A nanobody against an actinomycete NUDIX protein

A lone phenylalanine stands out at this site on a NUDIX domain-containing protein from Actinomycetes. It is the only aromatic residue in a patch of strands, loops and helix otherwise rich in glycine, alanine and valine. Our binder is a nanobody, and its structures and binding effects are all computed estimates that only experiments could confirm.

Target sequence: MEMIDFVDADDRVVGRGQRGGARDAGLHYRVAATVVLSADRVLVYRRPGTAGVYPGHHDVLVGGTVRSGESYRQAAERELAEEFGIRPVLREAVRERRESPIGPCHLAVYLAEARGRLRPDPAEVDHHELLSVAEVLARPPRPFVAVGLAVLRRLFREHPDAFRREPLP

Starting nanobody: QVQLVESGGGLVQAGDSLRLSCAASGRLDGTVAIGWFRQAPGKERERVASIYLFVGKTDYADSVKGRFTISRDNAKRTLYLQMNTLKPEDTAVYYCAAFLSDNKWYWGQGTQVTVSS

In silico complex, binder last:
């Protein structure tokens, strides 16, 4: 049983409970995710067919629901460690309200560079690869989580230095 | 067990005021939000007003802001909805509801409010 904070439209904590079911109460939950880059490529993964949300879909957002007592950054770090076994330095790049299959949420998106071996958890990831960002935006593998593509396009537009083949000084 | 019982509905003319009450009984431990919903014939149920009990914050649908006020009396275990400047489009069955931390909803039976021109 996972406990989360429920938040209002202004991201203020107004309750606590189990994940799901908050939509009709006018409540939001918090999501933290990371887009993982390696030079001009992005980590794309596929969810197992048994996933509760977006089964079998490809995504670039590595993350999940922020637990009660966690910050957005702490949740992003935990999810990367759990799903891919990495602990990169995170930079916050996007904060926005989004609709999700289980209700409205506040989404914080971080950028990170992969600088080592990925260790995917097969319970969360059934396939992964590093793909050209330009190719993903032009011809995403199907099916693909729509919010993940929208965020990637926004990051590509707003944070161009993050997508260079070599880090800038 | 949790019971919510609404009262105070009726037939009124446009421009009138009406006050709804919701008496709560049973165990409501872990209540996250309590509030009022309404459903007009042929329409989906919509949230009207709520109190988020952890911090005591109120929230209103845009269509009722400035006209409706939610409040409660903890000693009486009663939730209120004061509805001022009523319009024909406020006609609906009004429900009292509680949302608990285990994702369960408890609903009253509803009270009819009818606003004539």
């Amino acid at each position: 049983m996972e406990m989360i904070d429920f938040v209002d439209a202004d991201d203020r904590v107004v309750g606590r409970g189990q994940r799901g079911g908050a939509r009709d109460a006018g409540l939001h939950y918090r999501v933290a995710a990371t887009v993982v880059l390696s030079a001009d490529r992005v980590l794309v993964y596929r969810r197992p067919g048994t996933a509760g949300v977006y089964p079998g879909h490809h995504d670039v957002l590595v993350g999940g629901t922020v637990r009660s007592g966690e910050s957005y950054r702490q949740a992003a770090e935990r999810e990367l460690a759990e799903e891919f076994g990495i602990r990169p330095v995170l930079r916050e790049a996007v904060r926005e309200r989004r609709e999700s299959p289980i209700g409205p949420c506040h989404l914080a998106v971080y950028l990170a560079e992969a600088r080592g071996r990925l260790r995917p958890d097969p319970a969360e990831v059934d396939h992964h690869e590093l793909l050209s960002v330009a190719e993903v935006l032009a011809r995403p593998p199907r099916p693909f989580v729509a919010v993940g593509l929208a965020v990637l396009r926004r990051l590509f537009r707003e944070h161009p230095d993050a997508f260079r083949r070599e880090p800038l000084p | 067990q949790v019971q919510l019982v609404e009262s105070g509905g009726g037939l009124v003319q446009a421009g009138d005021s009406l006050r709804l009450s919701c008496a709560a009984s049973g165990r409501l431990d872990g209540t996250v939000a309590i509030g009022w919903f309404r459903q007009a014939p042929g329409k989906e149920r919509e949230r009207v007003a709520s109190i988020y009990l952890f911090v005591g914050k109120t929230d209103y649908a845009d269509s009722v802001k400035g006209r409706f006020t939610i409040s409660r009396d903890n000693a009486k275990r009663t939730l209120y909805l004061q509805m001022n400047t009523l319009k024909p489009e406020d006609t609906a069955v009004y429900y009292c509801a509680a949302f608990l931390s285990d994702n369960k909803w408890y609903w009253g039976q509803g009270t009819q409010v009818t606003v004539s021109s």

Numbering is sequential along each chain. The target residues discussed here all lie between M3 and L27, with the phenylalanine at 6, while the nanobody's run from V32 upward. Each design is made from, and compared with, the best so far, called the parent.

1. V55→I/N103→Y changes two nanobody loops. V55 in CDR2 rests against target V14, while N103 in CDR3 lies along Q18 and G20 and hydrogen-bonds to the backbone of R19 and G20. The design ranks lower, and its binding geometry is uncertain. Both replacements are bulkier and may crowd the surface, but either could be responsible.

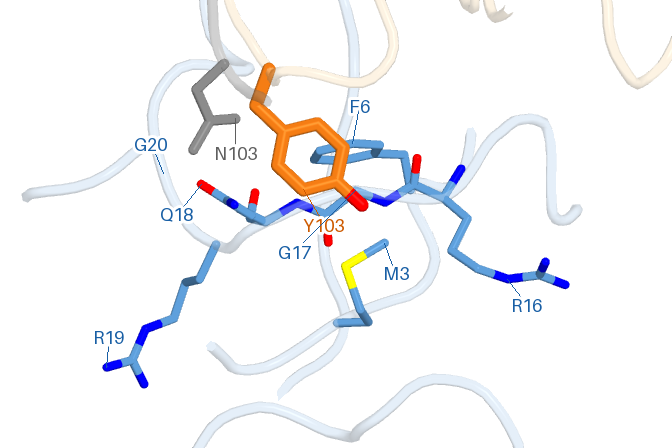
N103→Y overlaid on the parent's pose near target Q18, R19 and G20, with the old side chain gray, the new one orange and the target blue. Throughout, dashed lines are the polar contacts of just the one model drawn; only those that persist from model to model count as bonds in the text.

2. F54→T replaces a CDR2 ring that covers V14 and G15 on a target strand. This is predicted to destabilize the complex, and no reliable pose emerges. Threonine is short and partly polar, so it probably covers this nonpolar spot poorly.

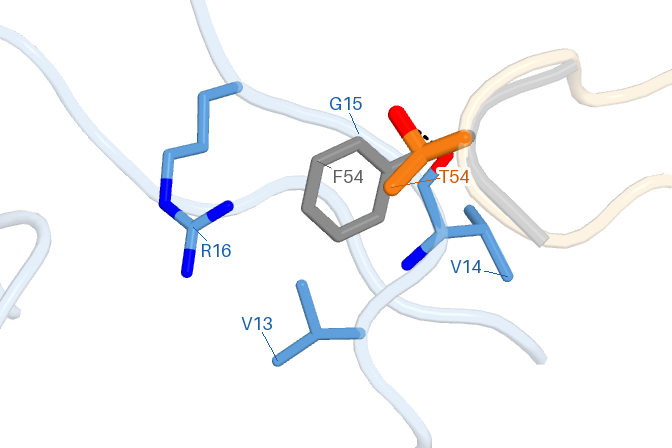
F54→T beside target V13, V14, G15 and R16.

3. A33→T alters a CDR1 residue that only grazes A25 on the target helix. The design ranks below the parent and cannot be placed with confidence. A hydroxyl or a branch close to the backbone may fit badly here, though no contacts are available to show it.

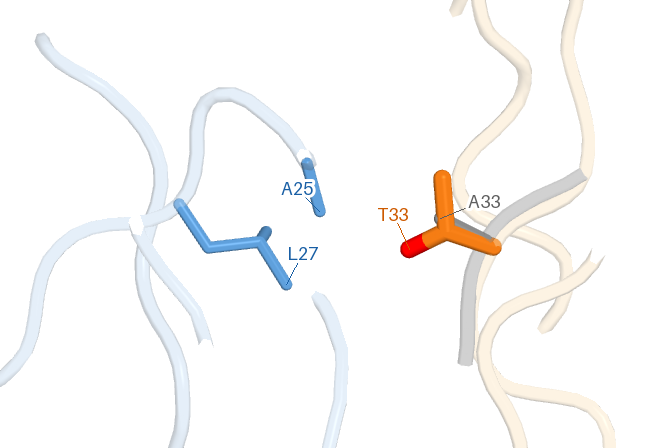
A33→T overlaid on the parent's pose, with target A25 and L27.

4. F54→L returns to the ring over target V14 and G15. The mutation is predicted to stabilize the complex greatly, and this design becomes the parent. Leucine touches the same residues, so the contacts alone do not explain the gain. Perhaps a flexible aliphatic side chain fits the strand better than a flat ring, while keeping the nonpolar reach that threonine lacks.

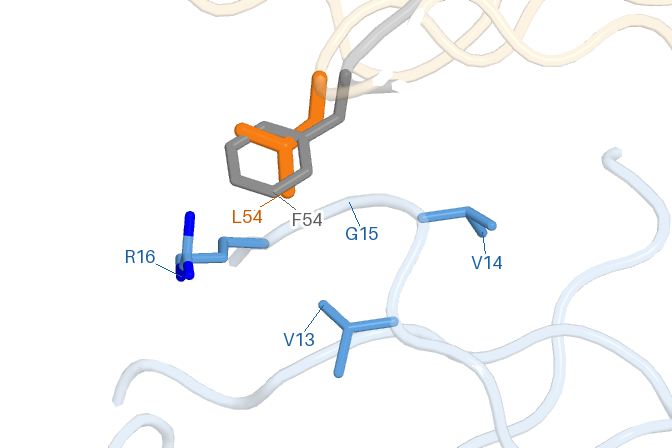
F54→L against the target strand from V13 to R16.

5. F99→D changes a CDR3 residue nestled among target F6, A22, A25 and L27. The design ranks far lower, with no dependable pose. Aspartate removes the ring and brings a charge into a hydrophobic cluster, where little is likely to compensate for the water it must shed.

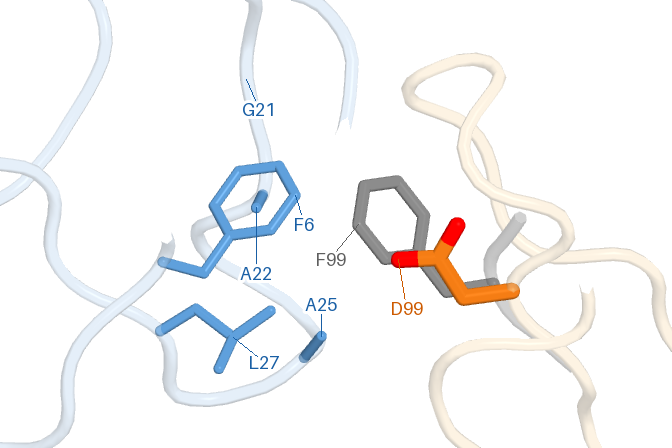
F99→D overlaid on the parent's pose among target F6, G21, A22, A25 and L27.

6. D102→N/N103→A changes neighbors in CDR3. D102 brushes target Q18, and in this parent N103 touches G20 and hydrogen-bonds to the backbone of R19. The pair ranks higher and is carried forward. N102 still just reaches Q18, and A103 keeps the G20 contact without the hydrogen bond. A small side chain may suit the glycine-rich loop, or losing the charge may help; this design cannot separate the two.

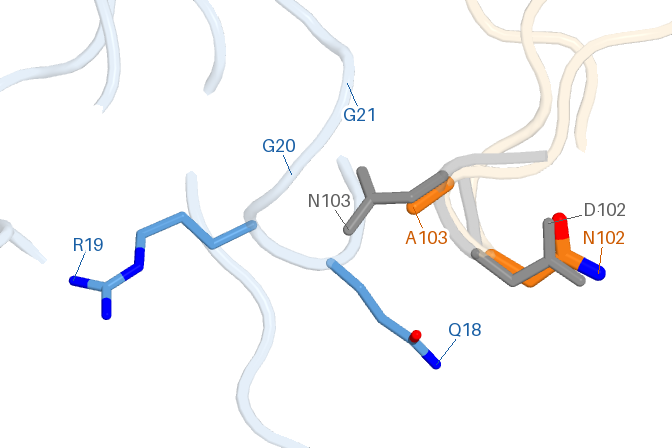
D102→N/N103→A along target Q18, R19, G20 and G21.

7. V32→I/F99→I alters two residues that meet target F6, with F99 also reaching G21, A22, A25 and L27. Together they are predicted to destabilize the complex. I32 keeps F6 and adds R16, but I99 retains only G21. The lost hydrophobic packing is the likelier cause, although neither mutation is tested alone.

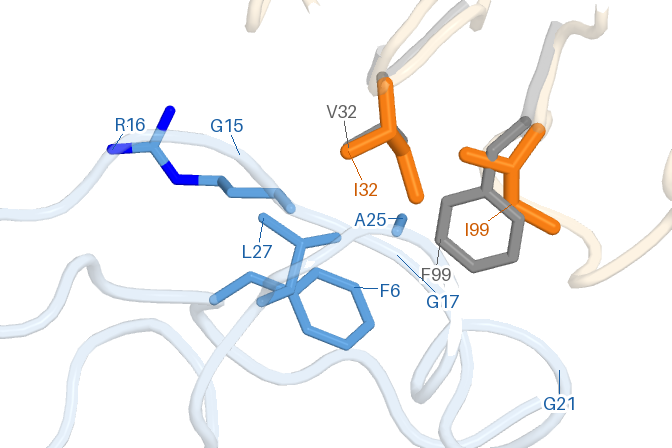
V32→I/F99→I near target F6, R16, G21, A25 and L27.

8. V55→T/N102→D puts a hydroxyl on the residue lying against target V14 and restores the charge on the one skimming Q18. This design ranks lower. T55 makes only glancing contact with V13 and V14, D102 stays at the edge of Q18, and the nanobody's A103 now meets Q18 too. Looser packing on V14 is a plausible cost, but the returning charge could contribute.

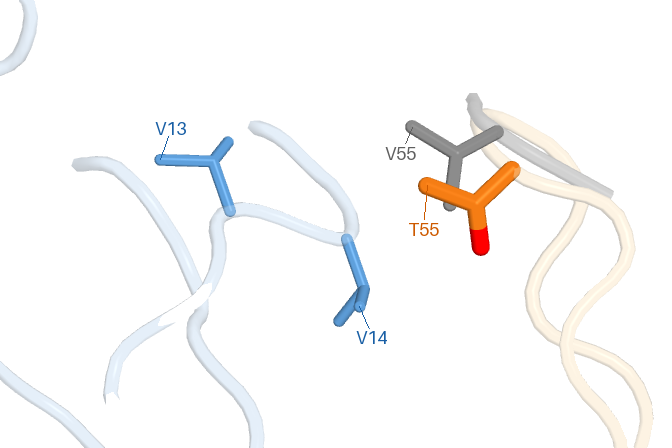
V55→T beside target V13 and V14.

9. W105→Y swaps a CDR3 ring that leans on target D24 and A25 and hydrogen-bonds to the backbone of G21. The ranking is essentially unchanged, so the parent stays. Tyrosine keeps that bond, adds one to the A25 backbone, and lies against G21 and D24. The extra bond may simply offset the smaller ring.

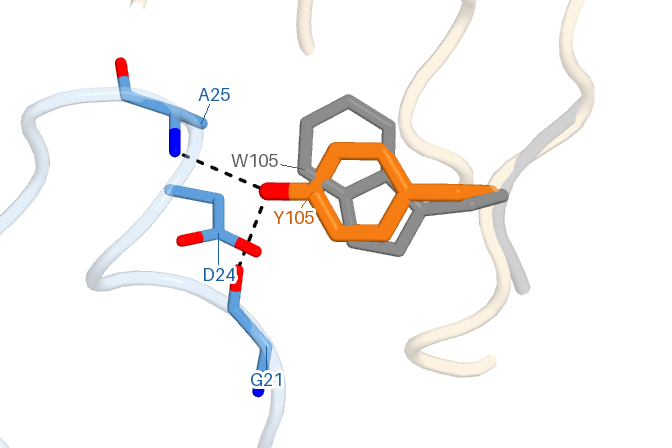
W105→Y with target G21, D24 and A25.

10. A33→R/Y52→K introduces two positive charges. A33 sits just within reach of target A25, while Y52 in CDR2 spans V14 and L27 and hydrogen-bonds to the backbone of A25 and G26. The predicted result is a strongly destabilized complex, with no trustworthy pose. Both charges would face largely nonpolar surface, and the tyrosine's packing is probably lost as well.

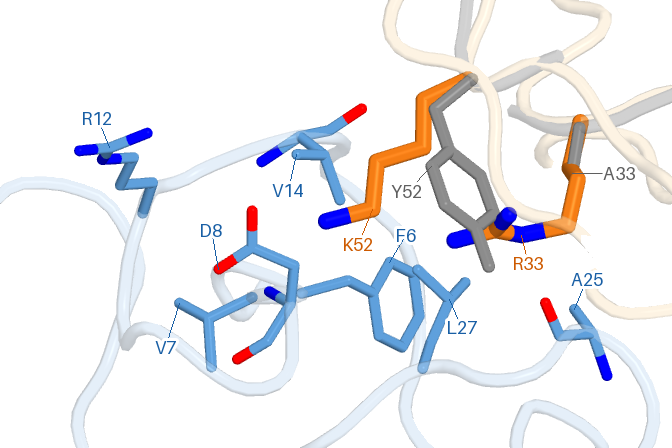
A33→R/Y52→K overlaid on the parent's pose near target D8, V14, A25 and L27.

11. Y52→M/L54→V keeps both positions nonpolar. Y52 bridges target V14 and L27 while bonding to the backbone, and L54 covers V14 and G15. The design falls far down the ranking, and its placement is unresolved. Methionine has neither ring nor hydroxyl, and valine is shorter than leucine, so hydrophobic character without the matching shape seems insufficient.

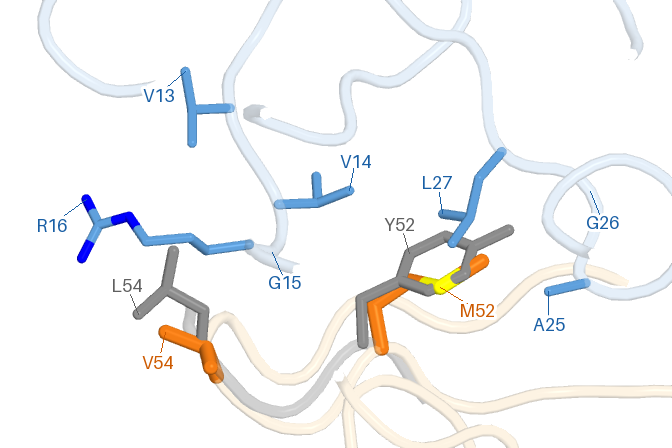
Y52→M/L54→V with target V14, G15, A25, G26 and L27.

12. L54→T changes only the leucine over target V14 and G15. It ranks lower than the parent. Threonine hardly reaches either residue, which supports the idea from design 2 that this position needs a longer nonpolar side chain.

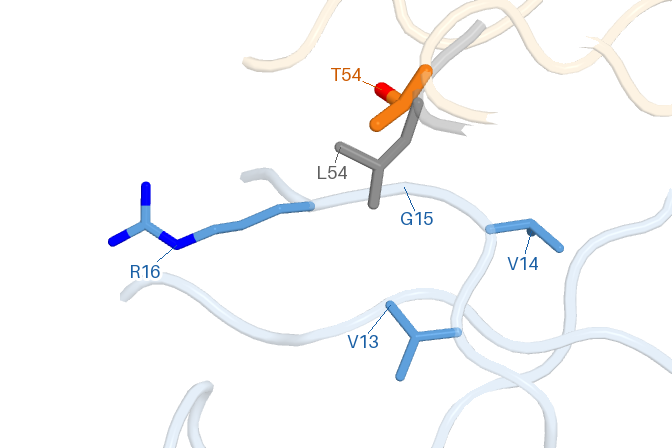
L54→T next to target V13, V14, G15 and R16.

13. S101→E changes a CDR3 residue whose backbone hydrogen-bonds to the backbone of target Q18. Predicted stability stays about the same, and the mutation is not kept. Glutamate preserves the bond and adds contact with M3. Because the link runs through the main chain, the side chain probably matters little.

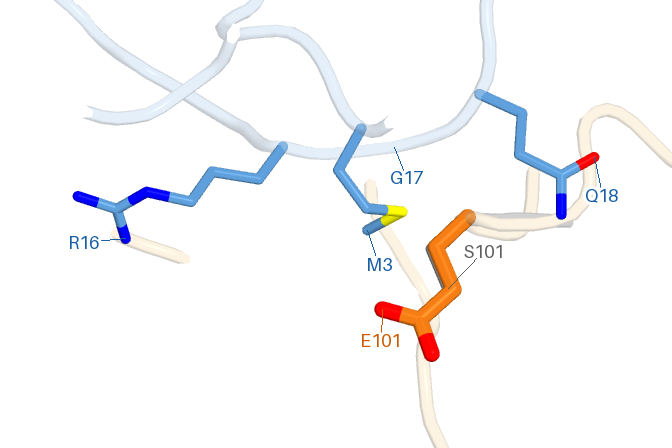
S101→E near target M3, R16, G17 and Q18.

14. S50→D/Y52→N makes two changes in CDR2. S50 lightly touches target A25, next to where Y52 meets V14, L27 and the backbone of A25 and G26. The pair is predicted to destabilize the complex severely, leaving the pose in doubt. Asparagine is probably too short and polar to stand in for tyrosine, and aspartate may add the cost of a buried charge.

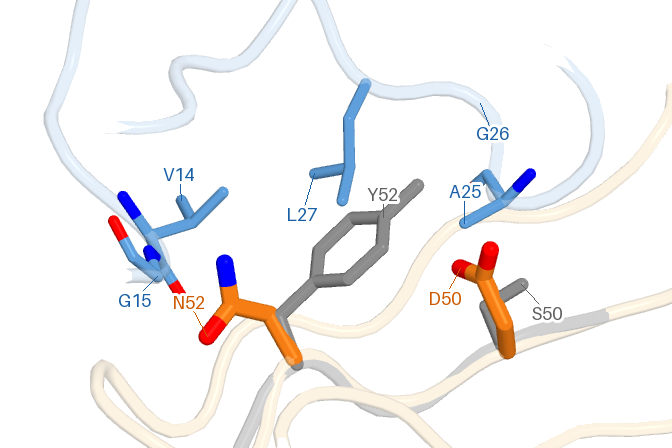
S50→D/Y52→N overlaid on the parent's pose by target V14, A25, G26 and L27.

15. A33→M/W105→Y combines a change at the alanine grazing target A25 with the earlier swap of the tryptophan by G21, D24 and A25. This design ranks higher and becomes the parent. M33 settles against A25 and Y105 repeats its contacts from design 9, while the nanobody's F99 loses touch with A22. Since W105→Y alone makes no clear difference, methionine probably supplies the gain, at least alongside Y105. Its unbranched, uncharged chain may fill space that threonine and arginine suit poorly.

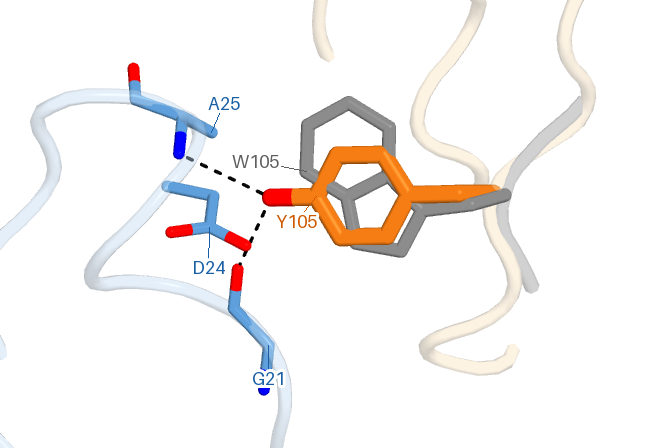
W105→Y in this double mutant, with target G21, D24 and A25.

16. Y52→F/Y105→F removes two hydroxyls. Y52 touches target V14 and L27 and bonds to the A25 backbone; Y105 touches G21 and D24 and bonds to the backbone of G21 and A25. The double change is predicted to destabilize the complex. F52 keeps its packing and F105 lies against D24 and A25, but the hydrogen bonds are gone. At least one of the hydroxyls therefore seems to matter.

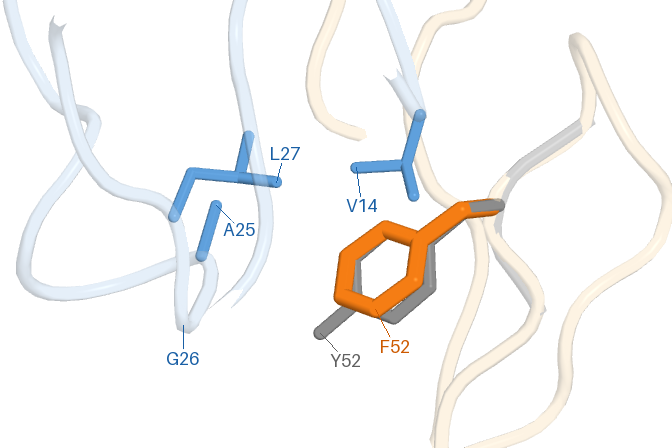
Y52→F beside target V14, A25, G26 and L27.

The best overall is design 15, which carries A33→M/F54→L/D102→N/N103→A/W105→Y. It ranks far above the starting nanobody, and its interface is modelled with confidence.

Final nanobody: QVQLVESGGGLVQAGDSLRLSCAASGRLDGTVMIGWFRQAPGKERERVASIYLLVGKTDYADSVKGRFTISRDNAKRTLYLQMNTLKPEDTAVYYCAAFLSNAKYYWGQGTQVTVSS

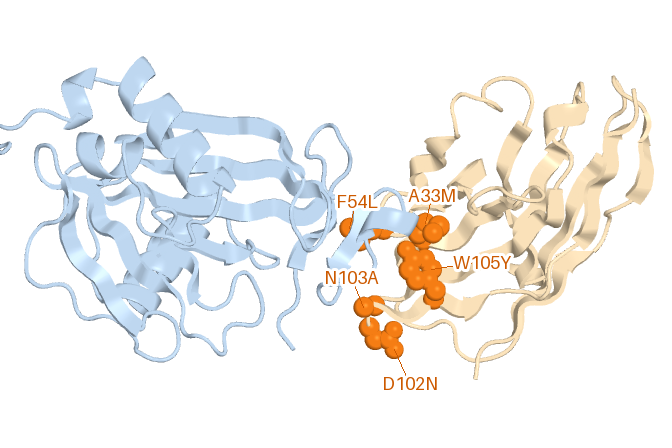
The final complex, with the target pale blue, the nanobody pale orange and the side chains that differ from the start as orange spheres.

The predictions favor a binder that covers this target's nonpolar patch and hydrogen-bonds to the exposed backbone around it. At the center, they favor phenylalanine at nanobody position 99, against target F6, G21, A25 and L27, and tyrosine at 52, spanning V14 and L27 and bonding to A25. Every design replacing either ranks lower, although Y52 is only ever changed in pairs. Leucine at 54 and valine at 55 suit the V14 strand, and methionine at 33 suits A25. Position 105 takes tyrosine or tryptophan, both rings that can donate a hydrogen bond.

At the rim, N102 and A103 are favored together, and position 101 accepts serine or glutamate. The model also retains a salt bridge from nanobody K57 to target D8, and contacts from framework F37 and R47 to the target helix, none of them tested by mutation. The predictions argue against charges facing the hydrophobic patch, threonine at 33 or 54, and stripping the hydroxyls from both Y52 and Y105.